A binder for this MazG-like family protein from Bacillaceae must cover a largely helical surface on which hydrophobic side chains lie among acidic and basic ones. The chemical problem is to bury the former without depriving the latter of water or a polar partner. The binder is a nanobody, numbered sequentially along its chain. All structures and binding effects described here are computed, and none is measured.

Target sequence: MDMDAFLLRTALDAVESERKRQNEKWGRQRHDYGDWLKILVEEVGEVAQAMQKDMGWGKESDAGNLFEELVHTAAVAVAMAEQVFEQEGLHPGKERDESSKESG

Starting nanobody: EVQLVESGGGVVQPGGSLRLSCVASRITFDIFIMAWYRQTPGNQRDWLATISAKGYTMYADSVKGRFTVSRDNAKNTVYLQMNSLRPEDTALYYCRDIRYGYWGQGTLVTVSS

Predicted structure:
């Protein structure tokens, strides 16, 4: 395994493990698109805080390790993609609200 | 809340070997991504080796073929086997959990005749 393959596999495995932890903790999550987007943006905010902490400022102890915050952000995107696949793969055109067209 | 404790450092002659250990205090060790670093005075910490949760390993070119990282999840422990040691390997050696960012306190390795 070369270094690039090692880096990719290591990061993806961490994202997979976080998705599993989320399911164990909170169960199967389904949200409307606006709520999902809010959740994702909040995770990006945690990433920004972790980056500021690495620069030696913003010492509120709310942002943790940058790697872990990026893993959480990616895991939220994966959960959103799972919901989209479920909608598209289970005959999504039947009796749906117009709001179903808001998926991004 | 995770504590990482390194041990096994000491004084060894050039060409010798040491095995470092790093013990973690938490039950979630099996998802940790464990790495070894070393530091000489006045320098940044240099990455040496990483072992993923699934046991994939990667090494810095400077230690490839001489150092081996391994893990024993039943003992919450990661090891660094160091062979063919050189005076330039003298440093403070740290383990780290990359997943959550915890650092150990370090163990000193001195290679001198």

Initially, the binder's Trp47, Thr50, Tyr56 and Met58 cover the target's N-terminal stretch around Met3 and Phe6, while Ile33, Ile98 and Arg99 gather at its Phe67. Each design mutates the running best, beginning with this sequence.

For predicted binding, M58W with R99L is very harmful. No reliable complex emerges, so the new contacts are unknown. Previously, Met58 in CDR2 touches the target's Asp2, Met3 and Phe6, and Arg99 in CDR3 forms salt bridges with its Glu18 and Glu68. Leucine cannot replace those bridges and tryptophan may be too bulky, but the effects are inseparable.

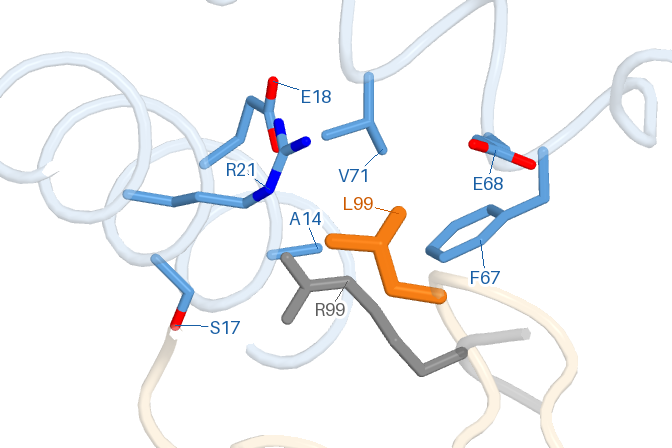
R99L beside the target's Glu18, Phe67 and Glu68, with the old side chain gray, the new one orange and target residues blue. These views use one predicted model apiece and draw its polar contacts as dashes; only those that persist from model to model count as bonds in the text.

In the I31M and R99Y variant, predicted recognition is better, making it the running best. Tyr99 exchanges arginine's salt bridges for hydrogen bonds to the target's Glu18 and His72, lies against Phe67, Glu68 and Val71, and bonds to Asn65 through the backbone. A neutral ring plausibly suits this mixed patch and removes a positive charge near the target's Arg21. In CDR1, residue 31 moves from Arg21 to Ala14 and Ser17, which may also contribute.

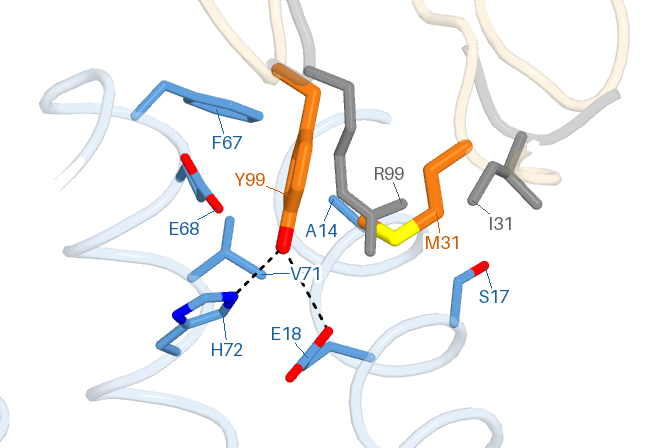
R99Y and I31M with the target's Ala14, Ser17, Glu18, Phe67 and His72.

Should the binder also carry A53M, T57I and Y100F, its affinity is expected to rise, and all three are retained. Met53 in CDR2 reaches the target's Ala14 and Ser17, where alanine makes no lasting contact. Residue 57 still grazes Phe6 and residue 100 still rests on Glu68. The added packing may outweigh the loss of a salt bridge between the binder's Lys54 and the target's Glu16.

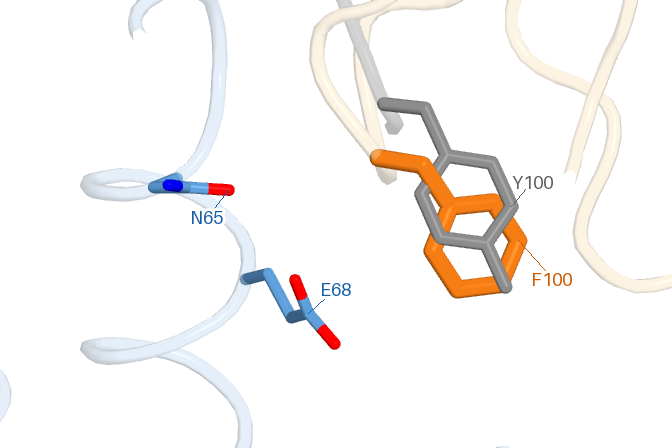
Y100F beside the target's Asn65 and Glu68.

Following T28D, S52N and Y56V, modelled binding is enhanced, giving a new running best. Whereas Ser52 touches the target's Phe6, Asn52 hydrogen-bonds to Thr10 and Asp13, a plausible benefit of an amide that both donates and accepts. Val56 preserves tyrosine's contacts with Met1, Phe6 and Arg9, and Asp28 only brushes Arg21. The binder's Lys54 switches its salt bridge from Asp13 to Glu16, coming near the target's Lys20.

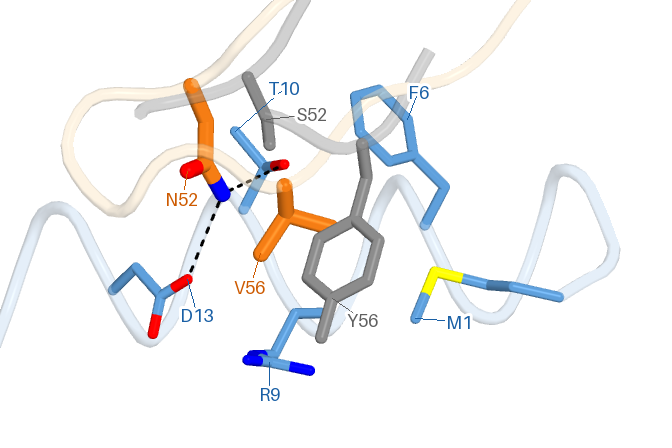
Y56V and S52N with the target's Met1, Phe6, Arg9, Thr10 and Asp13.

The computed consequence of N52V with V56T is a large loss, with no dependable binding orientation. Valine cannot make Asn52's side-chain hydrogen bonds, and threonine brings a hydroxyl to a position facing the target's Met1 and Phe6. Either mismatch could be responsible.

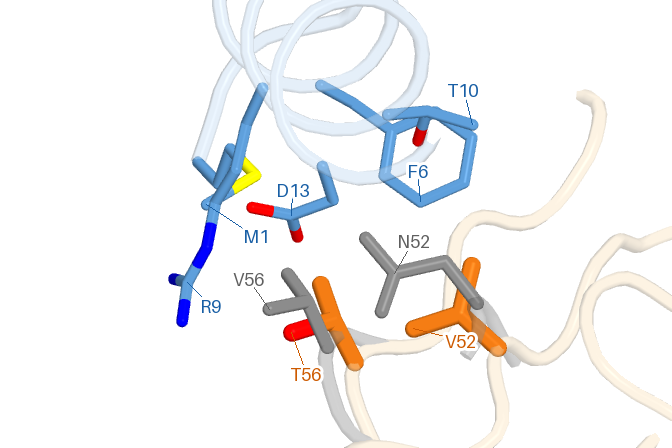
V56T and N52V near the target's Phe6, Thr10 and Asp13.

Once K54F and F100P are made, the predicted interaction is severely undermined. Phe54 lies on the target's Asp13, Glu16 and Ser17 without lysine's compensating charge. Pro100 gives up Glu68, and the binder's residues 98 and 99 lose their backbone hydrogen bonds to Asn65, suggesting that proline distorts CDR3.

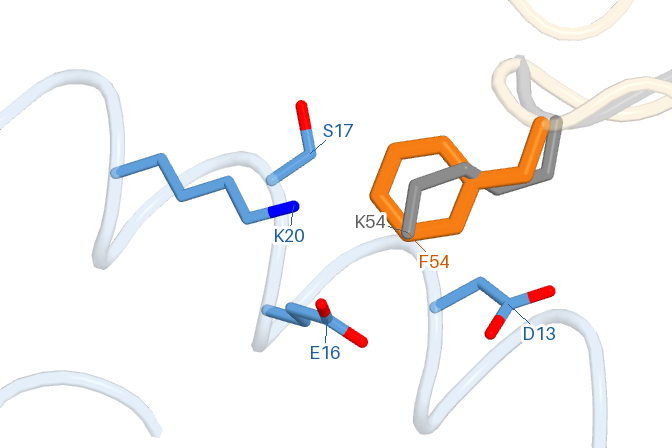
K54F among the target's Asp13, Glu16, Ser17 and Lys20.

For modelled binding, the combination N52Y, M58A and F100M is strongly detrimental and yields no trustworthy complex. Tyrosine may crowd the space Asn52 occupies beside the target's Thr10, while alanine is probably too short to cover Met3 and Phe6. Methionine also replaces the ring resting on Glu68.

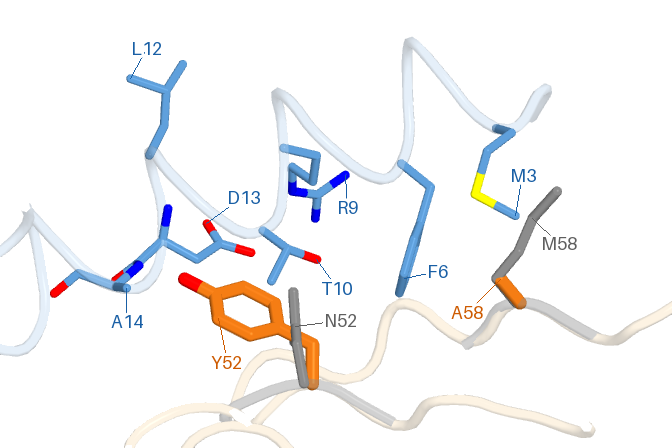
N52Y and M58A, laid onto the earlier design's pose, near the target's Met3, Phe6, Thr10 and Asp13.

With N52S, K54Y and I98V, predicted recognition is far poorer, and the binder finds no convincing placement. Shortening residue 52 and neutralizing residue 54 could together weaken the polar hold on the target's Thr10, Asp13 and Glu16. The share owed to Val98 in CDR3 is unknown.

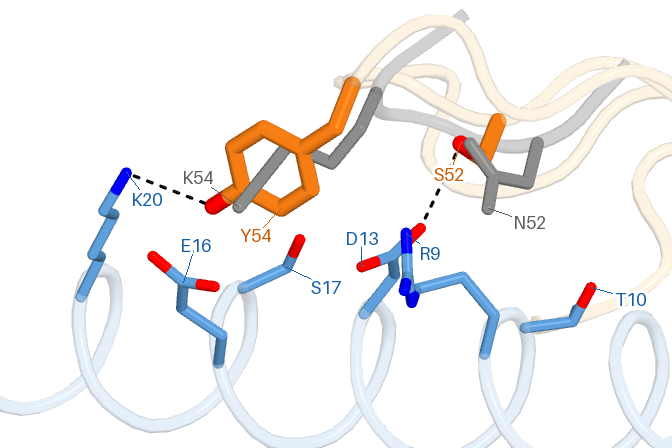
K54Y and N52S near the target's Thr10, Asp13 and Glu16.

Should the binder revert through M31I, N52S and V56Y, its predicted affinity falls. Ile31 merely skims the target's Ser17, whereas Met31 in the running best spans Ser17, Glu18 and Arg21. Ser52 touches Thr10 without asparagine's hydrogen bonds, and Tyr56 meets the same residues as valine. Reach at 31 and 52 may therefore matter, and a restored bridge from Lys54 to Asp13 does not compensate.

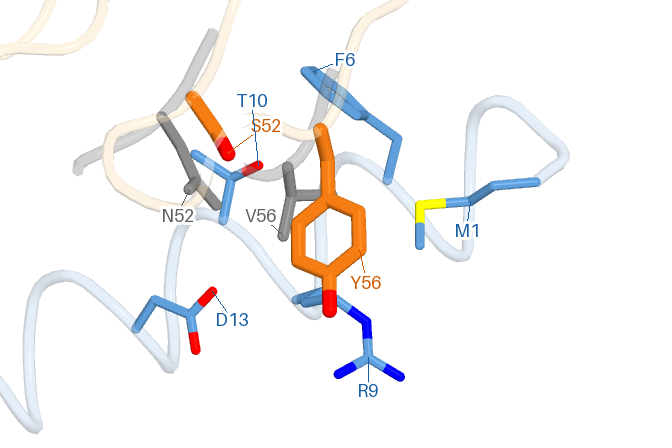
V56Y and N52S with the target's Met1, Phe6, Arg9, Thr10 and Asp13.

Following V56S and G101Q, computed binding is reduced. Ser56 keeps the target's Phe6 but releases Met1 and Arg9, consistent with too little hydrophobic surface. Gln101 in CDR3 gains packing on Gly64 and Asn65, but Ile98 loses its backbone bond to Asn65 and Tyr99 leaves Ala14.

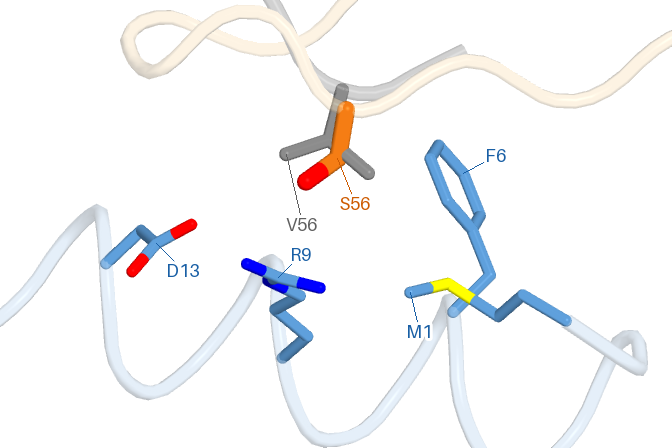
V56S beside the target's Met1, Phe6, Arg9 and Asp13.

For predicted complex formation, I57M with F100Y makes essentially no difference, and the running best stands. Residue 57 remains marginal to the target's Phe6. Tyr100 keeps Glu68 and adds a hydrogen bond to Arg21, which may do little more than replace bonds to water.

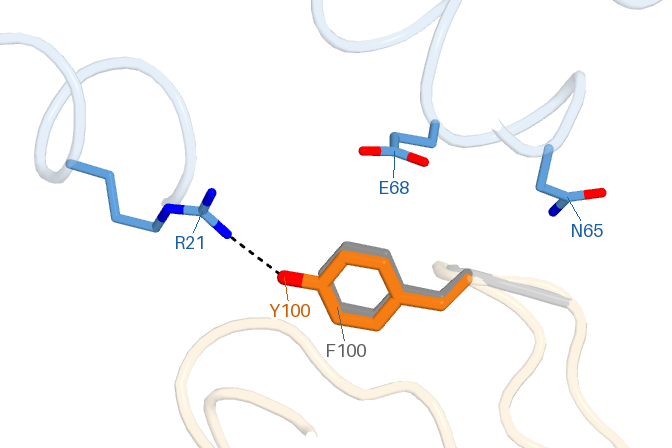
F100Y with the target's Arg21, Asn65 and Glu68.

Once V56I, Y99K and G101I are introduced, the modelled interaction is weakened. Ile56 reproduces valine's contacts, so the trouble more likely lies in CDR3. Lys99 touches only the target's Glu68, forming no salt bridge and abandoning Ala14, Phe67 and Val71. Ile101 finds no steady partner, Phe100 leaves Glu68, and the backbone bonds to Asn65 disappear.

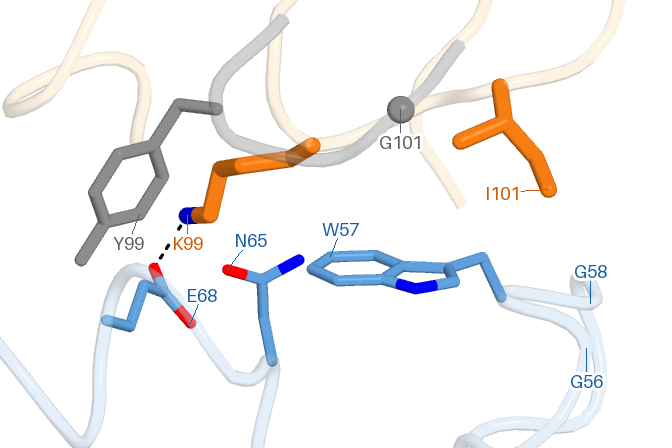
Y99K and G101I, with the old binder laid onto the new pose, near the target's Trp57, Asn65 and Glu68.

M31K, T50L and K54H together are predicted to be very harmful. Lys31 gains a salt bridge to the target's Glu18 but sits near the like-charged Arg21. His54 hydrogen-bonds to Asp13 but forfeits the Glu16 bridge. Leu50 still meets Phe6, yet Asn52 loses its bond to Asp13 and Val56 releases Met1 and Arg9, suggesting that CDR2 shifts.

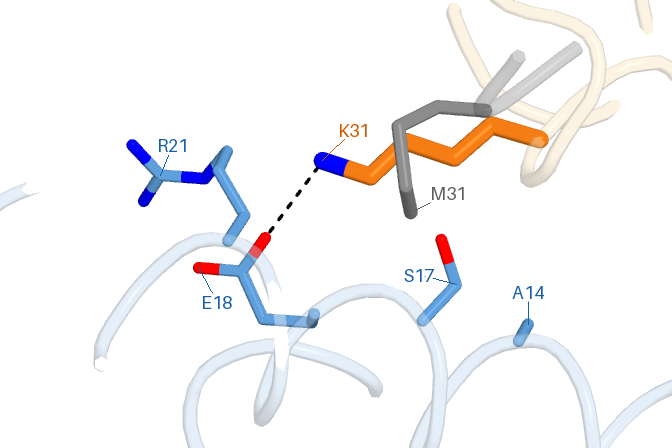
M31K among the target's Ala14, Ser17, Glu18 and Arg21.

In the I57T, Y99F and F100G variant, computed recognition is poorer. Phe99 touches the target's Gly64 and Phe67 but loses Ala14, Glu68, Val71 and the backbone bond to Asn65. Gly100 scarcely reaches Glu68, while residue 57 stays peripheral. The missing hydroxyl at 99 or the missing ring at 100 could unsettle the loop.

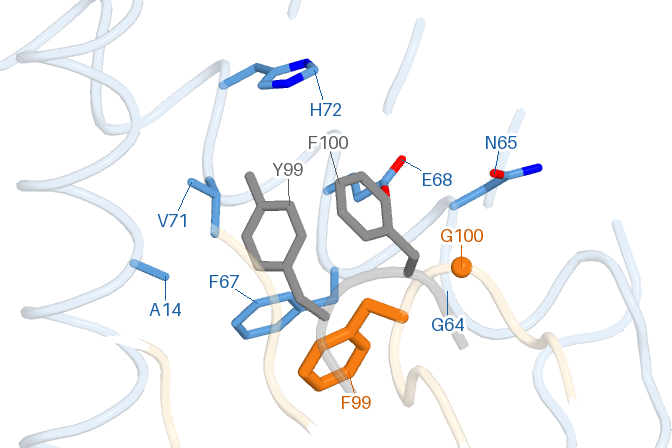
Y99F and F100G near the target's Ala14, Asn65, Phe67, Glu68 and Val71.

Should the binder carry N52S, V56Y and Y99R, its affinity is expected to fall. Arg99 bridges to the target's Glu68 and hydrogen-bonds to Ser17 and the Ala14 backbone, and Tyr56 bonds to Arg9. However, residue 99 loses Val71 and Asn65, Ser52 lacks asparagine's bonds, and framework Trp47 leaves Met3. The new polar contacts apparently cannot repay these losses.

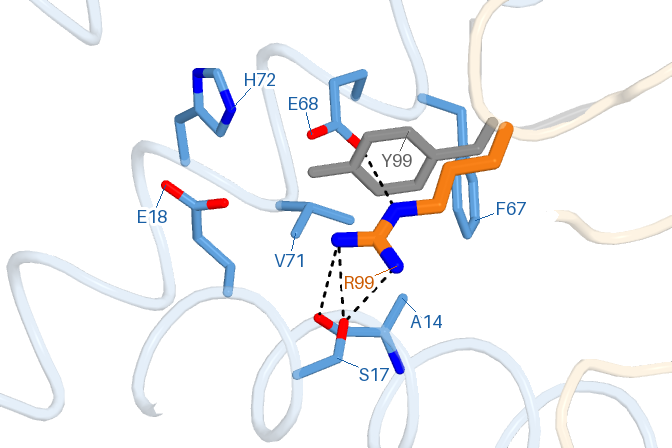
Y99R with the target's Ala14, Ser17, Phe67, Glu68 and Val71.

Following I98L and F100Y, predicted binding is practically unaltered, so neither is carried forward. Leu98 grazes the target's Gly64 and Phe67 and lacks the backbone bond to Asn65, while Tyr100 again bonds to Arg21. The bond from residue 98 thus appears dispensable, at least alongside Tyr100.

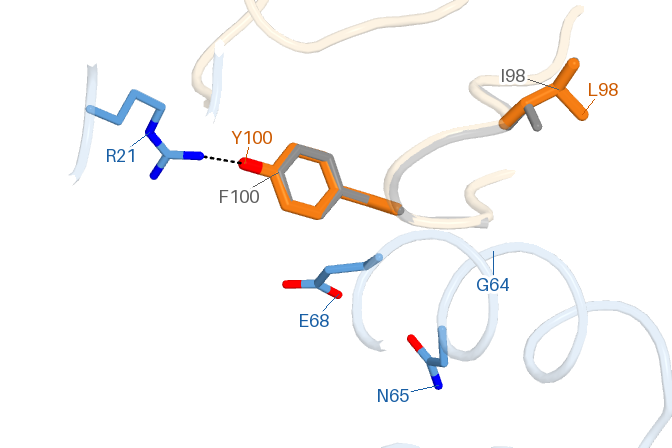
F100Y and I98L with the target's Arg21, Gly64, Asn65 and Glu68.

The modelled consequence of M53F with I98F is a steep loss. Phe53 adds the target's Ser17 to methionine's Asp13 and Ala14, and Phe98 reaches Phe67, but neither 98 nor 99 keeps its backbone bond to Asn65. Rigid rings may fit these positions less well than aliphatic chains.

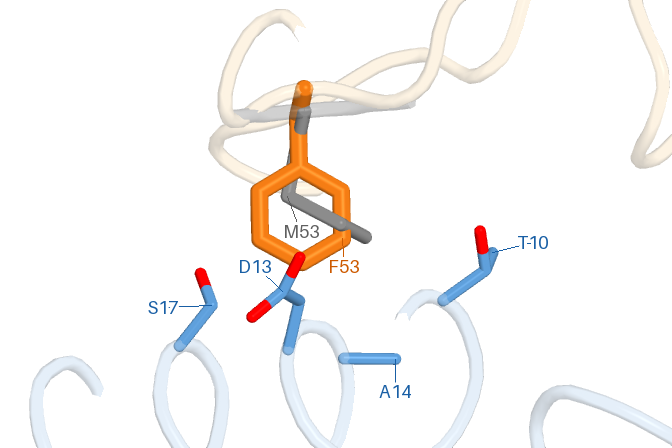
M53F beside the target's Thr10, Asp13, Ala14 and Ser17.

Once M31L and N52H are made, the predicted interaction is greatly undermined. His52 preserves the hydrogen bonds to the target's Thr10 and Asp13 and adds packing on Phe6 and Arg9. Leu31 retains only Ser17, while the binder's Ile33 trades Phe67 for Ala14 and Met53 leaves Ala14. These modest rearrangements do not readily explain so large a drop.

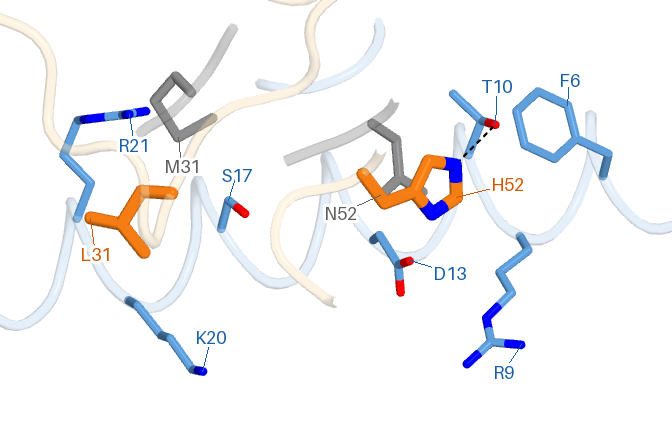
N52H and M31L with the target's Phe6, Thr10, Asp13, Ser17 and Arg21.

The best design overall is the fourth, combining T28D, I31M, S52N, A53M, Y56V, T57I, R99Y and Y100F. Its predicted binding is far better than the starting nanobody's, although confidence in the interface is only moderate.

Final nanobody: EVQLVESGGGVVQPGGSLRLSCVASRIDFDMFIMAWYRQTPGNQRDWLATINMKGVIMYADSVKGRFTVSRDNAKNTVYLQMNSLRPEDTALYYCRDIYFGYWGQGTLVTVSS

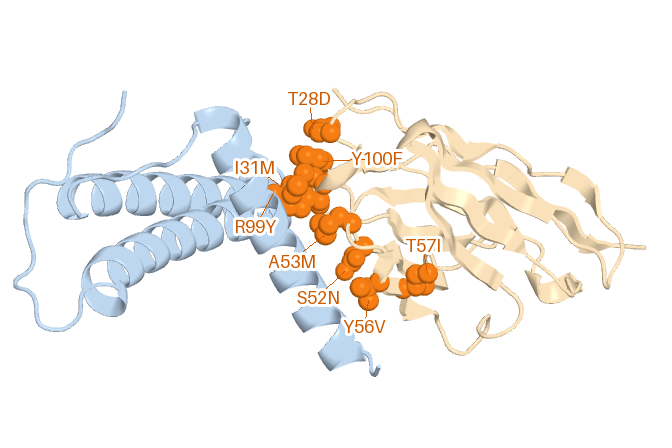
The whole final complex, with the target pale blue, the binder pale orange and side chains that differ from the start as orange spheres.

Because mutations arrive in groups, individual preferences remain inferences. The predictions favor compact, largely hydrophobic cover over the target's Met1, Met3 and Phe6, supplied by Trp47, Thr50, Val56 and Met58. Along the adjoining helix they favor asparagine at binder position 52 for Thr10 and Asp13, lysine at 54 for the acidic Asp13 and Glu16, and flexible methionines at 31 and 53. Around the target's Phe67 they favor Ile33 and Tyr99, the latter apparently valuable for its broad packing, since its hydrogen bonds to Glu18 and His72 do not persist in the final model. Position 100 takes phenylalanine or tyrosine against Glu68, while 57 tolerates isoleucine or methionine and 98 isoleucine or leucine. The predictions disfavor designs with a positive charge at 31 or 99, rings at 52, 53, 54 or 98, small polar residues at 56, proline or glycine at 100, or a large side chain in place of Gly101.